Designing an antibody against a DinB family protein

The target is a DinB family protein from Terriglobia: MRVTGVLVCALMACAARAQNPLVTTATQRYFNGVRRNLEASADAMPASKYGFRLTEGQMTFAEWLNHATQRNYSDCAVMKGESVPEAEKEAAKLKHKGEVSKALKESFAYCAEALQGMDDQKAISSPAMSNALLHVLVHNNEIYGNVVGYLRVCGFIPPSTARRGNQGKKD

The starting antibody Fv, numbered sequentially along its heavy (H:) and light (L:) chains, is: VH: EVKLVESGGGLVKPGGSLKLSCAASGFTFRRYEMSWVRQTADKRLEWVASILVLGHAYYSGSVKGRFTISRDIARNILYLQMSSLRSEDTAMYYCARTDPDTDGFDHWGQGTLVTVSS VL: DVVVTQTPLSLPVSLGDQASISCRSSEVKPNKEDALVIEWYLQKPGQSPKLLIYKVSNRAPGVPDRFSGSGSGTDFTLKISRVEAEDLGVYYCFDNLFGSAKFGGGTKLEIK

The predicted pose of the binder on its target:
């Protein structure tokens, strides 16, 4: 019966629309992880070392964090449907711990708002949206991977390593 | 007790070379940034060079290209190889340890005197 | 290059006086956390320098609470609330900026 088949399809479409947000839930978890790691890295590096370059051809510690800040604004502006905030351009000029760290944390707060309004349908709604969602994770983790070396050379245990060691020593 | 003892200073002619040593004890040497700081006769202090925990070195502009900071982790010795010495390099040379919590030079040796003169 | 200027060059005092030493860095420290590279050292006669104040205002271990540091931007101050004989010597401000760390010229604290 065609009427019975249409009714069953309509009910299944309504049920499918109520599905849990699997992609955005995973994205939020990984975002929180990279945010925690980079913000803790910014705190752990002393102000005197924000100008340190691991090699002559690499960015300074400050410049790595400013790069994260800039891409947080550009990616998360796409997610929010907004023009890129002026803070994106201003981040490139920052060089001292207080201003670099503050700008980084503000850019992560901006992205946290963008992700709070995200769901799986919006995440796949366009190539630009999907690219922004994935790139904010990939780029921040690339930055963290680089700053791990900077921290170790200056004698500091990276945030993710410190958490594993603390869990292993918990008794 | 943290102890830093410099040696190897002396009289050298302009254009000459000299290697300073700093014997370290009382702490885990490989875990600390170490530096050379010098004091000229007018009592002015000048940071000279530092070596980071994993061995990366950096230098003041006044000595870059002429001096090399290095270390022997097994023997707990910090070095300063000085080359192309000039009269303005005449100073008392101190070995200093950076405390990672304060970021300051929390321990200094007693210094070794380098005199560069004709 | 960073230039660090101390004033005065000589500070004669009587025991028990308050003393104040100024340090100016050519590298502006716009925020409180940017200034956390400013340190103070004391060199007593015949001794090596010793860390007195780190990160603008924190006393190194064993430093009496009559010593205090403050400042922001380009201007930093070391104060001694009641000068004692053991406080005499040369005080150095240090801007611990990576790759271009600079000491001030020193301030000799001496008896009038």
């Amino acid at each position: 019966m065609r009427v019975t088949g249409v009714l069953v399809c309509a009910l299944m479409a309504c049920a499918a629309r109520a599905q849990n947000p699997l992609v955005t839930t995973a994205t939020q978890r990984y975002f929180n992880g990279v945010r925690r790691n980079l913000e803790a890295s910014a705190d752990a590096m002393p102000a005197s070392k924000y100008g340190f370059r691991l090699t002559e051809g690499q960015m300074t510690f400050a410049e790595w964090l400013n790069h994260a800040t800039q891409r947080n604004y550009s990616d998360c502006a796409v997610m929010k449907g907004e023009s890129v905030p002026e803070a994106e351009k201003e981040a490139a000029k920052l060089k001292h711990k207080g201003e670099v760290s503050k700008a980084l944390k503000e850019s992560f707060a901006y992205c946290a708002e963008a992700l709070q309004g995200m769901d799986d349908q919006k995440a796949i709604s366009s190539p630009a949206m999907s690219n922004a969602l994935l790139h904010v994770l990939v780029h921040n983790n690339e930055i963290y991977g680089n700053v791990v070396g900077y921290l170790r050379v200056c004698g500091f245990i990276p945030p993710s390593t410190a958490r594993r060691g603390n869990q292993g020593k918990k008794d | 007790e943290v102890k830093l003892v410099e040696s190897g200073g002396g009289l050298v002619k302009p254009g000459g070379s000299l290697k300073l040593s700093c014997a370290a004890s009382g702490f885990t040497f490989r875990r600390y940034e170490m530096s050379w700081v010098r004091q000229t006769a007018d009592k002015r202090l000048e940071w000279v060079a530092s070596i980071l925990v994993l061995g990366h070195a950096y230098y003041s502009g006044s000595v870059k290209g002429r001096f090399t900071i290095s270390r022997d982790i097994a023997r707990n010795i910090l070095y300063l190889q000085m080359s192309s010495l000039r009269s303005e390099d005449t100073a008392m040379y101190y070995c200093a340890r950076t405390d990672p919590d304060t970021d300051g030079f929390d321990h200094w040796g007693q210094g070794t005197l380098v005199t560069v003169s004709s | 290059d960073v230039v660090v200027t101390q004033t005065p060059l000589s500070l004669p005092v009587s025991l028990g006086d308050q003393a104040s030493i100024s340090c100016r860095s050519s590298e502006v420290k716009p925020n409180k956390e940017d200034a956390l590279v400013i340190e103070w050292y004391l060199q007593k006669p015949g001794q090596s320098p010793k860390l007195l104040i780190y990160k603008v205002s924190n006393r190194a271990p064993g430093v009496p609470d009559r010593f205090s540091g403050s400042g922001s931007g380009t201007d930093f101050t070391l104060k001694i609330s009641r000068v004692e004989a053991e406080d005499l010597g040369v005080y150095y401000c240090f801007d611990n900026l990576f790759g271009s760390a600079k000491f001030g010229g020193g301030t000799k604290l001496e008896i009038k």

All structures and outcomes here are computed predictions, not measurements.

What does H:Y58I do to target engagement? Probably nothing much. In the starting design, our first incumbent, this CDR-H2 tyrosine has no steady contact with the target. The variant cannot be placed with confidence, so contacts cannot explain the tie, and the incumbent stays.

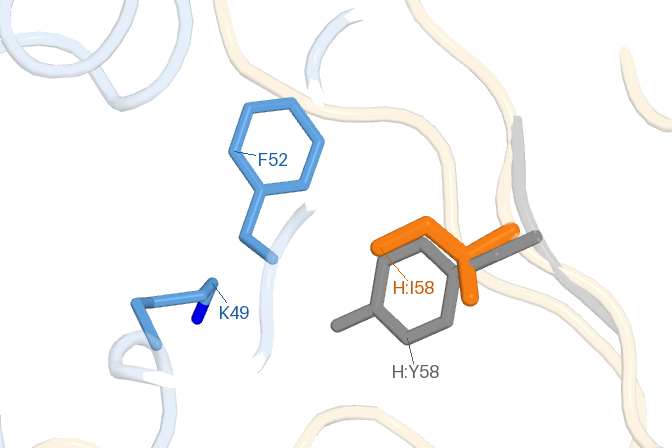
H:Y58I near target K49 and F52, with the old side chain gray, the new one orange and target residues blue. Each close-up shows one of several predicted models, with close polar atoms joined by dashes; some don't hold up in repeat predictions, and the text doesn't count them.

Would a variant with H:L54I, L:E27D and L:D34L outcompete the incumbent? No, it is predicted to lose. H:L54 in CDR-H2 rests against target R152 and V153. In CDR-L1, L:E27 forms a salt bridge with target K95 and hydrogen-bonds to H96, while L:D34 hydrogen-bonds to the backbone of target G98 and E99. Aspartate has less reach than glutamate and a leucine side chain cannot hydrogen-bond, but with no reliable pose, no single change can be blamed.

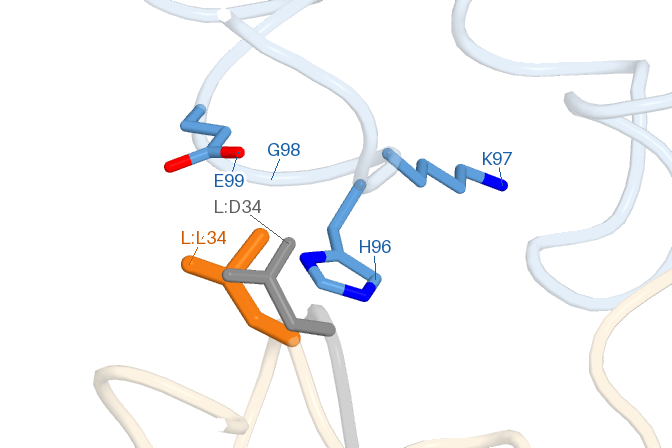
L:D34L beside target H96, K97, G98 and E99.

What happens to affinity with H:V53L? Predicted affinity falls. This CDR-H2 valine nestles against target C154 and G155, and the variant's placement is uncertain. Leucine is also hydrophobic but longer, which suggests that space is limited here.

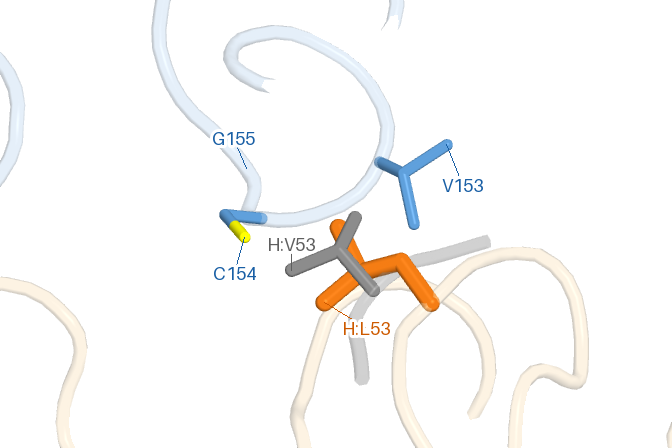
H:V53L with target V153, C154 and G155.

Would H:D103G bind better or worse than the incumbent? Worse, by prediction. The CDR-H3 aspartate lies against target P46, hydrogen-bonds to S48 and pairs its charge with K49. Glycine has no side chain for these jobs and may loosen the loop; no dependable pose emerges.

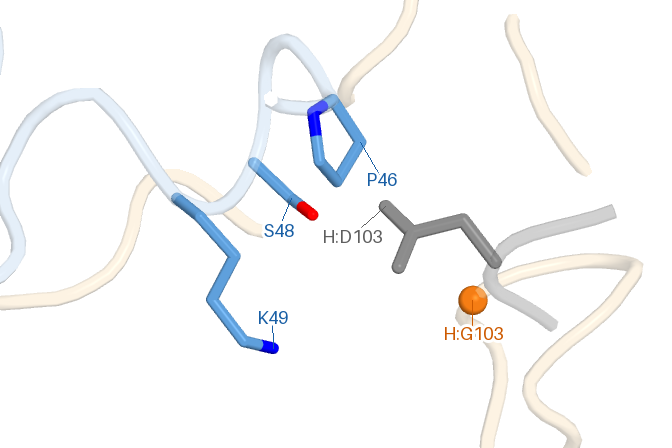
H:D103G near target P46, S48 and K49.

How do L:E27Y, L:P30I and L:F98L together affect engagement? It is probably weaker. Tyrosine lacks the charge that L:E27 offers target K95, while L:P30 only grazes target E99. L:F98 in CDR-L3 lies against target K49, G51 and F52, and its backbone hydrogen-bonds to that of S48. Losing the charge or the ring could matter, but the variant has no trustworthy pose and the effects cannot be separated.

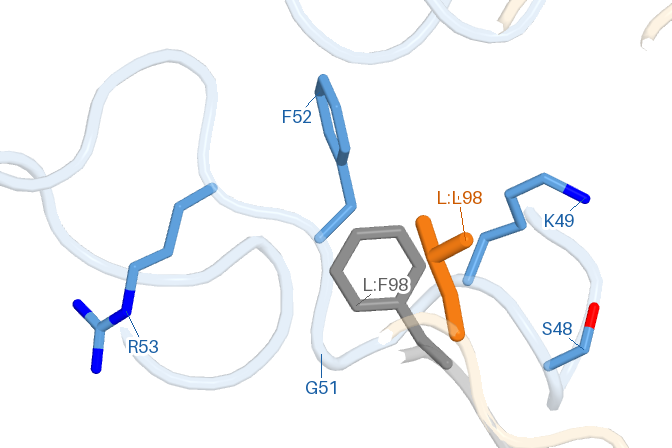
L:F98L among target S48, K49, G51, F52 and R53.

Could L:F98P beat the incumbent? No, it would plausibly lose, and its position on the target is unresolved. Proline removes the aromatic ring, constrains the backbone and lacks an amide hydrogen, so it may upset both the packing and the backbone bond to target S48.

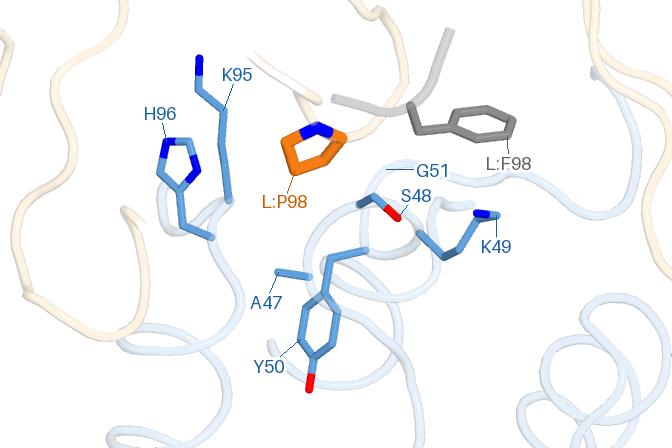
L:F98P with target A47 through G51, K95 and H96.

Where does affinity go with H:D103Y? It is expected to drop, again without a reliable pose. Tyrosine can hydrogen-bond, but it is bulky and neutral. Together with the glycine result, this suggests that the spot beside target S48 and K49 prefers a compact acidic side chain.

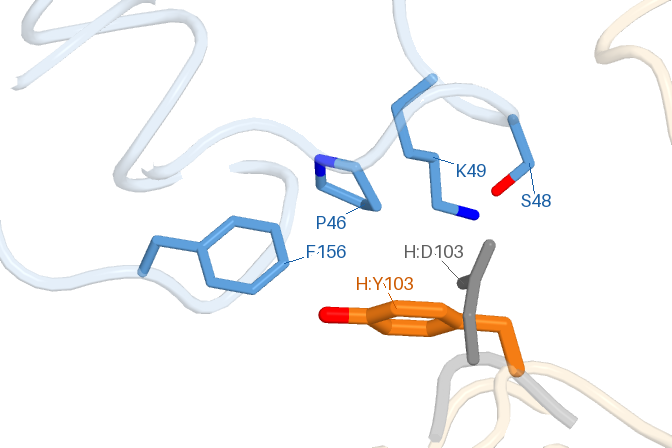
H:D103Y near target P46, S48, K49 and F156.

Does H:L54I alone bind better or worse? The prediction is worse, with no convincing placement. Isoleucine matches leucine in size but branches nearer the backbone, so the fit against target R152 and V153 seems to depend on shape. This change could by itself account for the earlier loss alongside L:E27D and L:D34L.

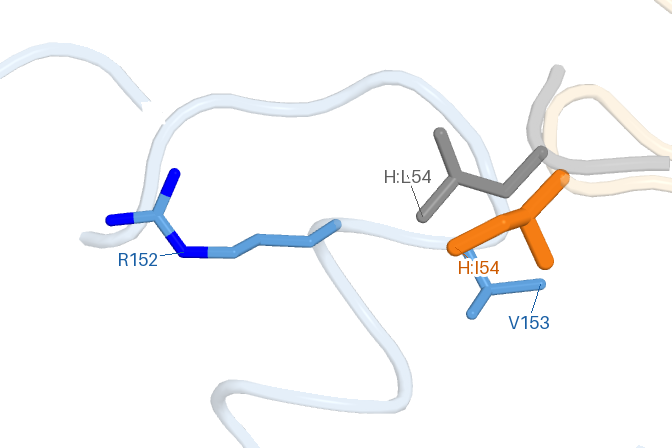
H:L54I against target R152 and V153.

What follows for engagement from H:Y58N? Probably no change. Neither tyrosine nor asparagine holds a steady target contact, and although H:D103 slips away from target P46, the result is about even. The position appears tolerant, and the incumbent stays.

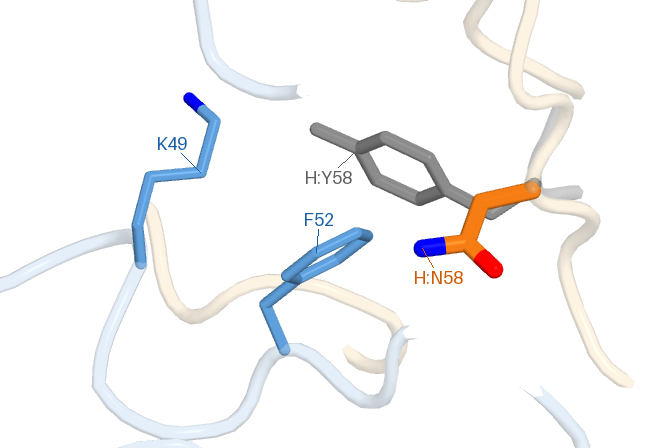
H:Y58N near target K49 and F52.

Would L:F98Y outcompete the incumbent? Yes, by a wide predicted margin, and it becomes the new incumbent. Tyrosine keeps the backbone hydrogen bond to target S48 and the packing against K49, G51 and F52. Retaining the ring plausibly preserves the fit, but the unchanged contacts do not reveal why an added hydroxyl helps so much.

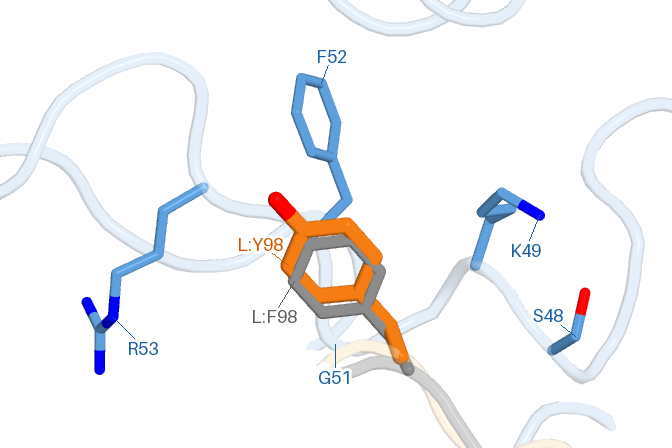
L:F98Y among target S48, K49, G51, F52 and R53.

What becomes of affinity with L:L97S? Modelled affinity declines. In the incumbent, this CDR-L3 leucine brushes target S48 and H96, whereas serine reaches only S48. Even light hydrophobic cover of the histidine may be useful, or leucine may help shape the loop.

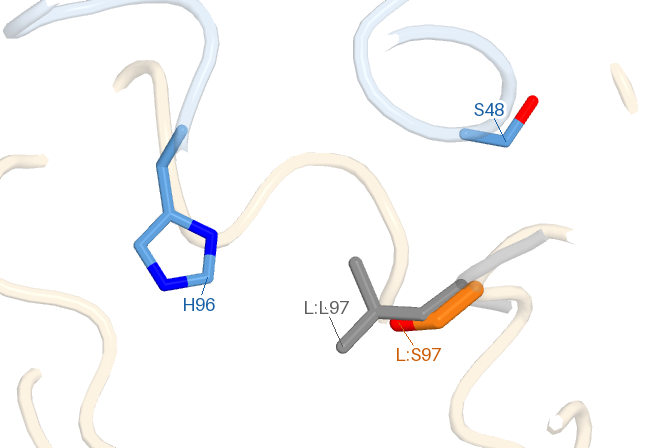
L:L97S with target S48 and H96.

Is H:E33K a better or worse binder than the incumbent? It is predicted to be far worse. The CDR-H1 glutamate forms a salt bridge with target K49, and the variant finds no credible pose. Reversing the charge likely turns that attraction into repulsion.

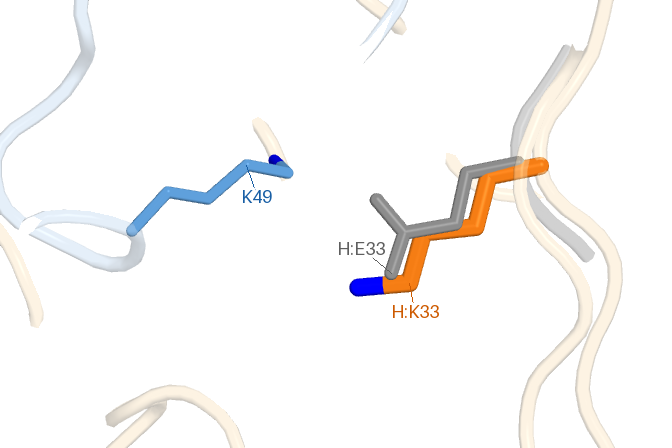
H:E33K beside target K49.

What do H:L54M, H:Y58H and L:E33A together mean for engagement? It probably weakens. H:M54 keeps the contact with target V153 but loses R152, and H:H58 gives up the tyrosine's faint touch on target K49. In CDR-L1, L:E33 sat against target G98, while alanine merely skims A47, K97 and G98. Thinner packing may explain the loss, though each change's share is unknown.

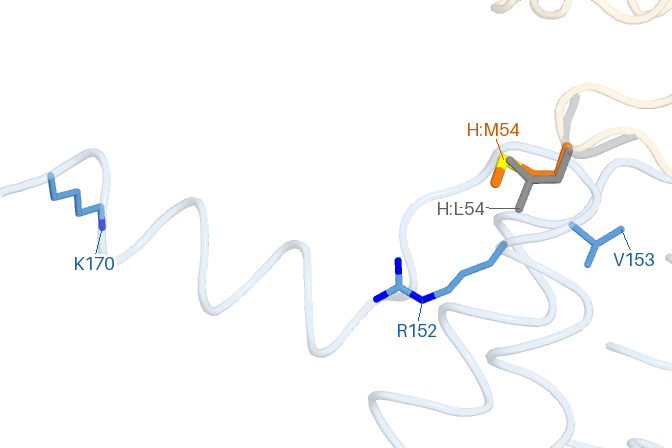
H:L54M with target R152, V153 and K170.

Can L:K29Y outcompete the incumbent? Yes, it is predicted to win, and it is carried forward alongside L:F98Y. The CDR-L1 lysine had no lasting target contact, but tyrosine settles against target H96. A flat aromatic ring suits a histidine neighbor, and this added packing is the likely benefit.

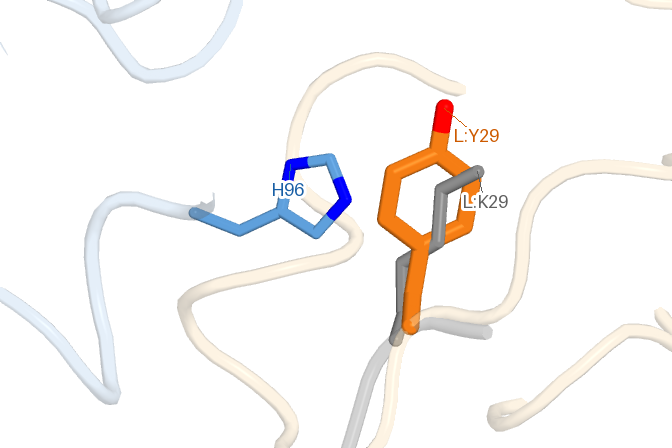
L:K29Y next to target H96.

How does affinity respond to L:N31H? Computed affinity falls. The CDR-L1 asparagine only grazes target E99, while histidine presses against G98. Elsewhere, H:H56 in CDR-H2 loses its contact with target V153. Perhaps the larger side chain shifts the antibody, so that a local gain costs packing farther away.

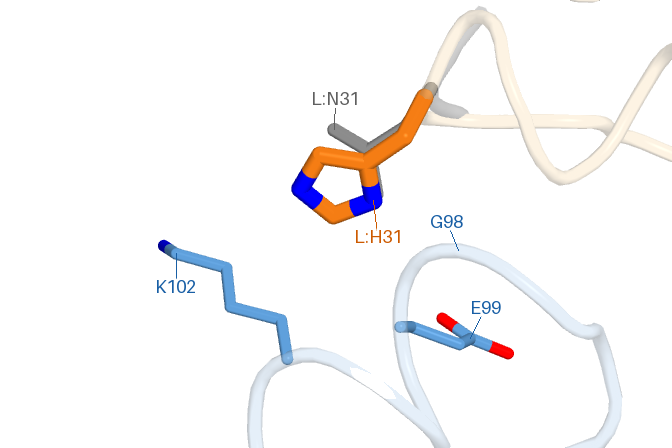
L:N31H near target G98, E99 and K102.

Would H:L54W, H:Y58I and L:D34N together bind better or worse? Far worse, according to the prediction. H:W54 stays against target R152 and V153 and adds a hydrogen bond to the R152 backbone, while H:I58 makes no steady contact. L:N34 keeps the hydrogen bonds to the backbone of target G98 and E99, packs against both and removes a negative charge close to E99. H:D103 even regains a salt bridge with target K49 that the incumbent lacks. These apparently favorable contacts do not explain the loss.

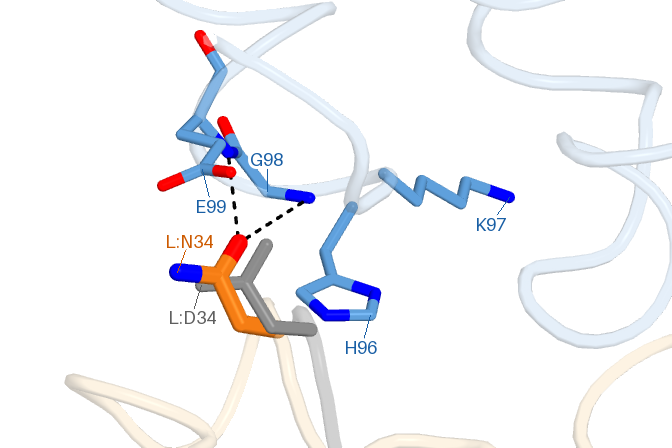
L:D34N beside target H96, K97, G98 and E99.

How does engagement fare with H:Y58D, H:P100K and L:N31S? It is probably stronger, and this variant becomes the incumbent. H:D58 and, in CDR-H3, H:K100 lightly touch target F52 and G155 respectively, where their predecessors had no steady contact. L:S31 trades a glancing contact with target E99 for one with G98. Elsewhere, the H:V53 backbone gains a hydrogen bond to that of target V153, and H:D103 packs against target P46 again. The benefit may come from better seating of the loops, but no single change can claim it.

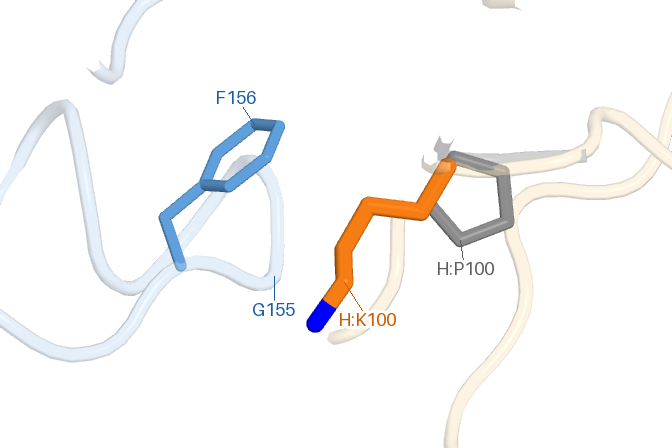
H:P100K near target G155 and F156.

The best design overall carries L:F98Y, L:K29Y, H:Y58D, H:P100K and L:N31S. It has a confidently modelled interface and is predicted to bind far better than the start.

Its sequence is: VH: EVKLVESGGGLVKPGGSLKLSCAASGFTFRRYEMSWVRQTADKRLEWVASILVLGHADYSGSVKGRFTISRDIARNILYLQMSSLRSEDTAMYYCARTDKDTDGFDHWGQGTLVTVSS VL: DVVVTQTPLSLPVSLGDQASISCRSSEVYPSKEDALVIEWYLQKPGQSPKLLIYKVSNRAPGVPDRFSGSGSGTDFTLKISRVEAEDLGVYYCFDNLYGSAKFGGGTKLEIK

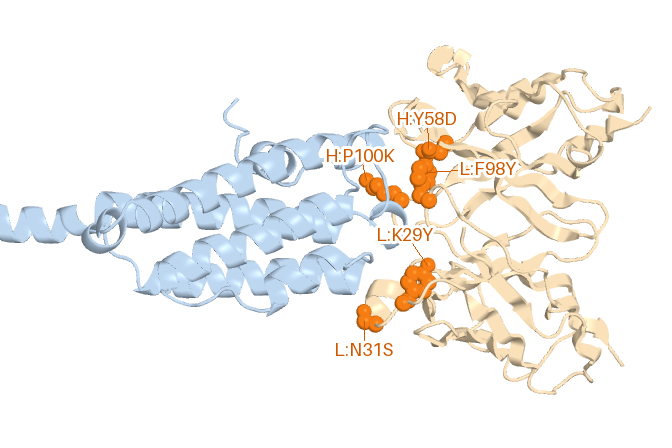
The final complex, with the target pale blue, the binder pale orange and side chains that differ from the start as orange spheres.

So what does this target want from a binder? Around target S48, K49 and F52, the predictions favor acidic side chains at H:33 and H:103 and an aromatic ring at L:98, with tyrosine well ahead of phenylalanine. In the final model, H:E33 supplies the salt bridge to K49, while H:D103 contacts P46 and S48.

Along target R152 to G155, they favor closely fitted hydrophobic residues, valine at H:53 and leucine at H:54, supported by H:L52 and H:H56. Around target K95 to E99, they favor tyrosine at L:29 and leucine at L:97 against H96, and a small residue over histidine at L:31. The best design also retains L:E27 for its salt bridge and L:D34 for its hydrogen bonds, though neither was changed alone. H:58 appears to have more freedom.

The predictions argue against a positive charge at H:33, glycine or a bulky ring at H:103, proline at L:98 and even conservative swaps at H:53 and H:54. They also caution against trusting added contacts alone, since variants that gain them can still be predicted to bind worse.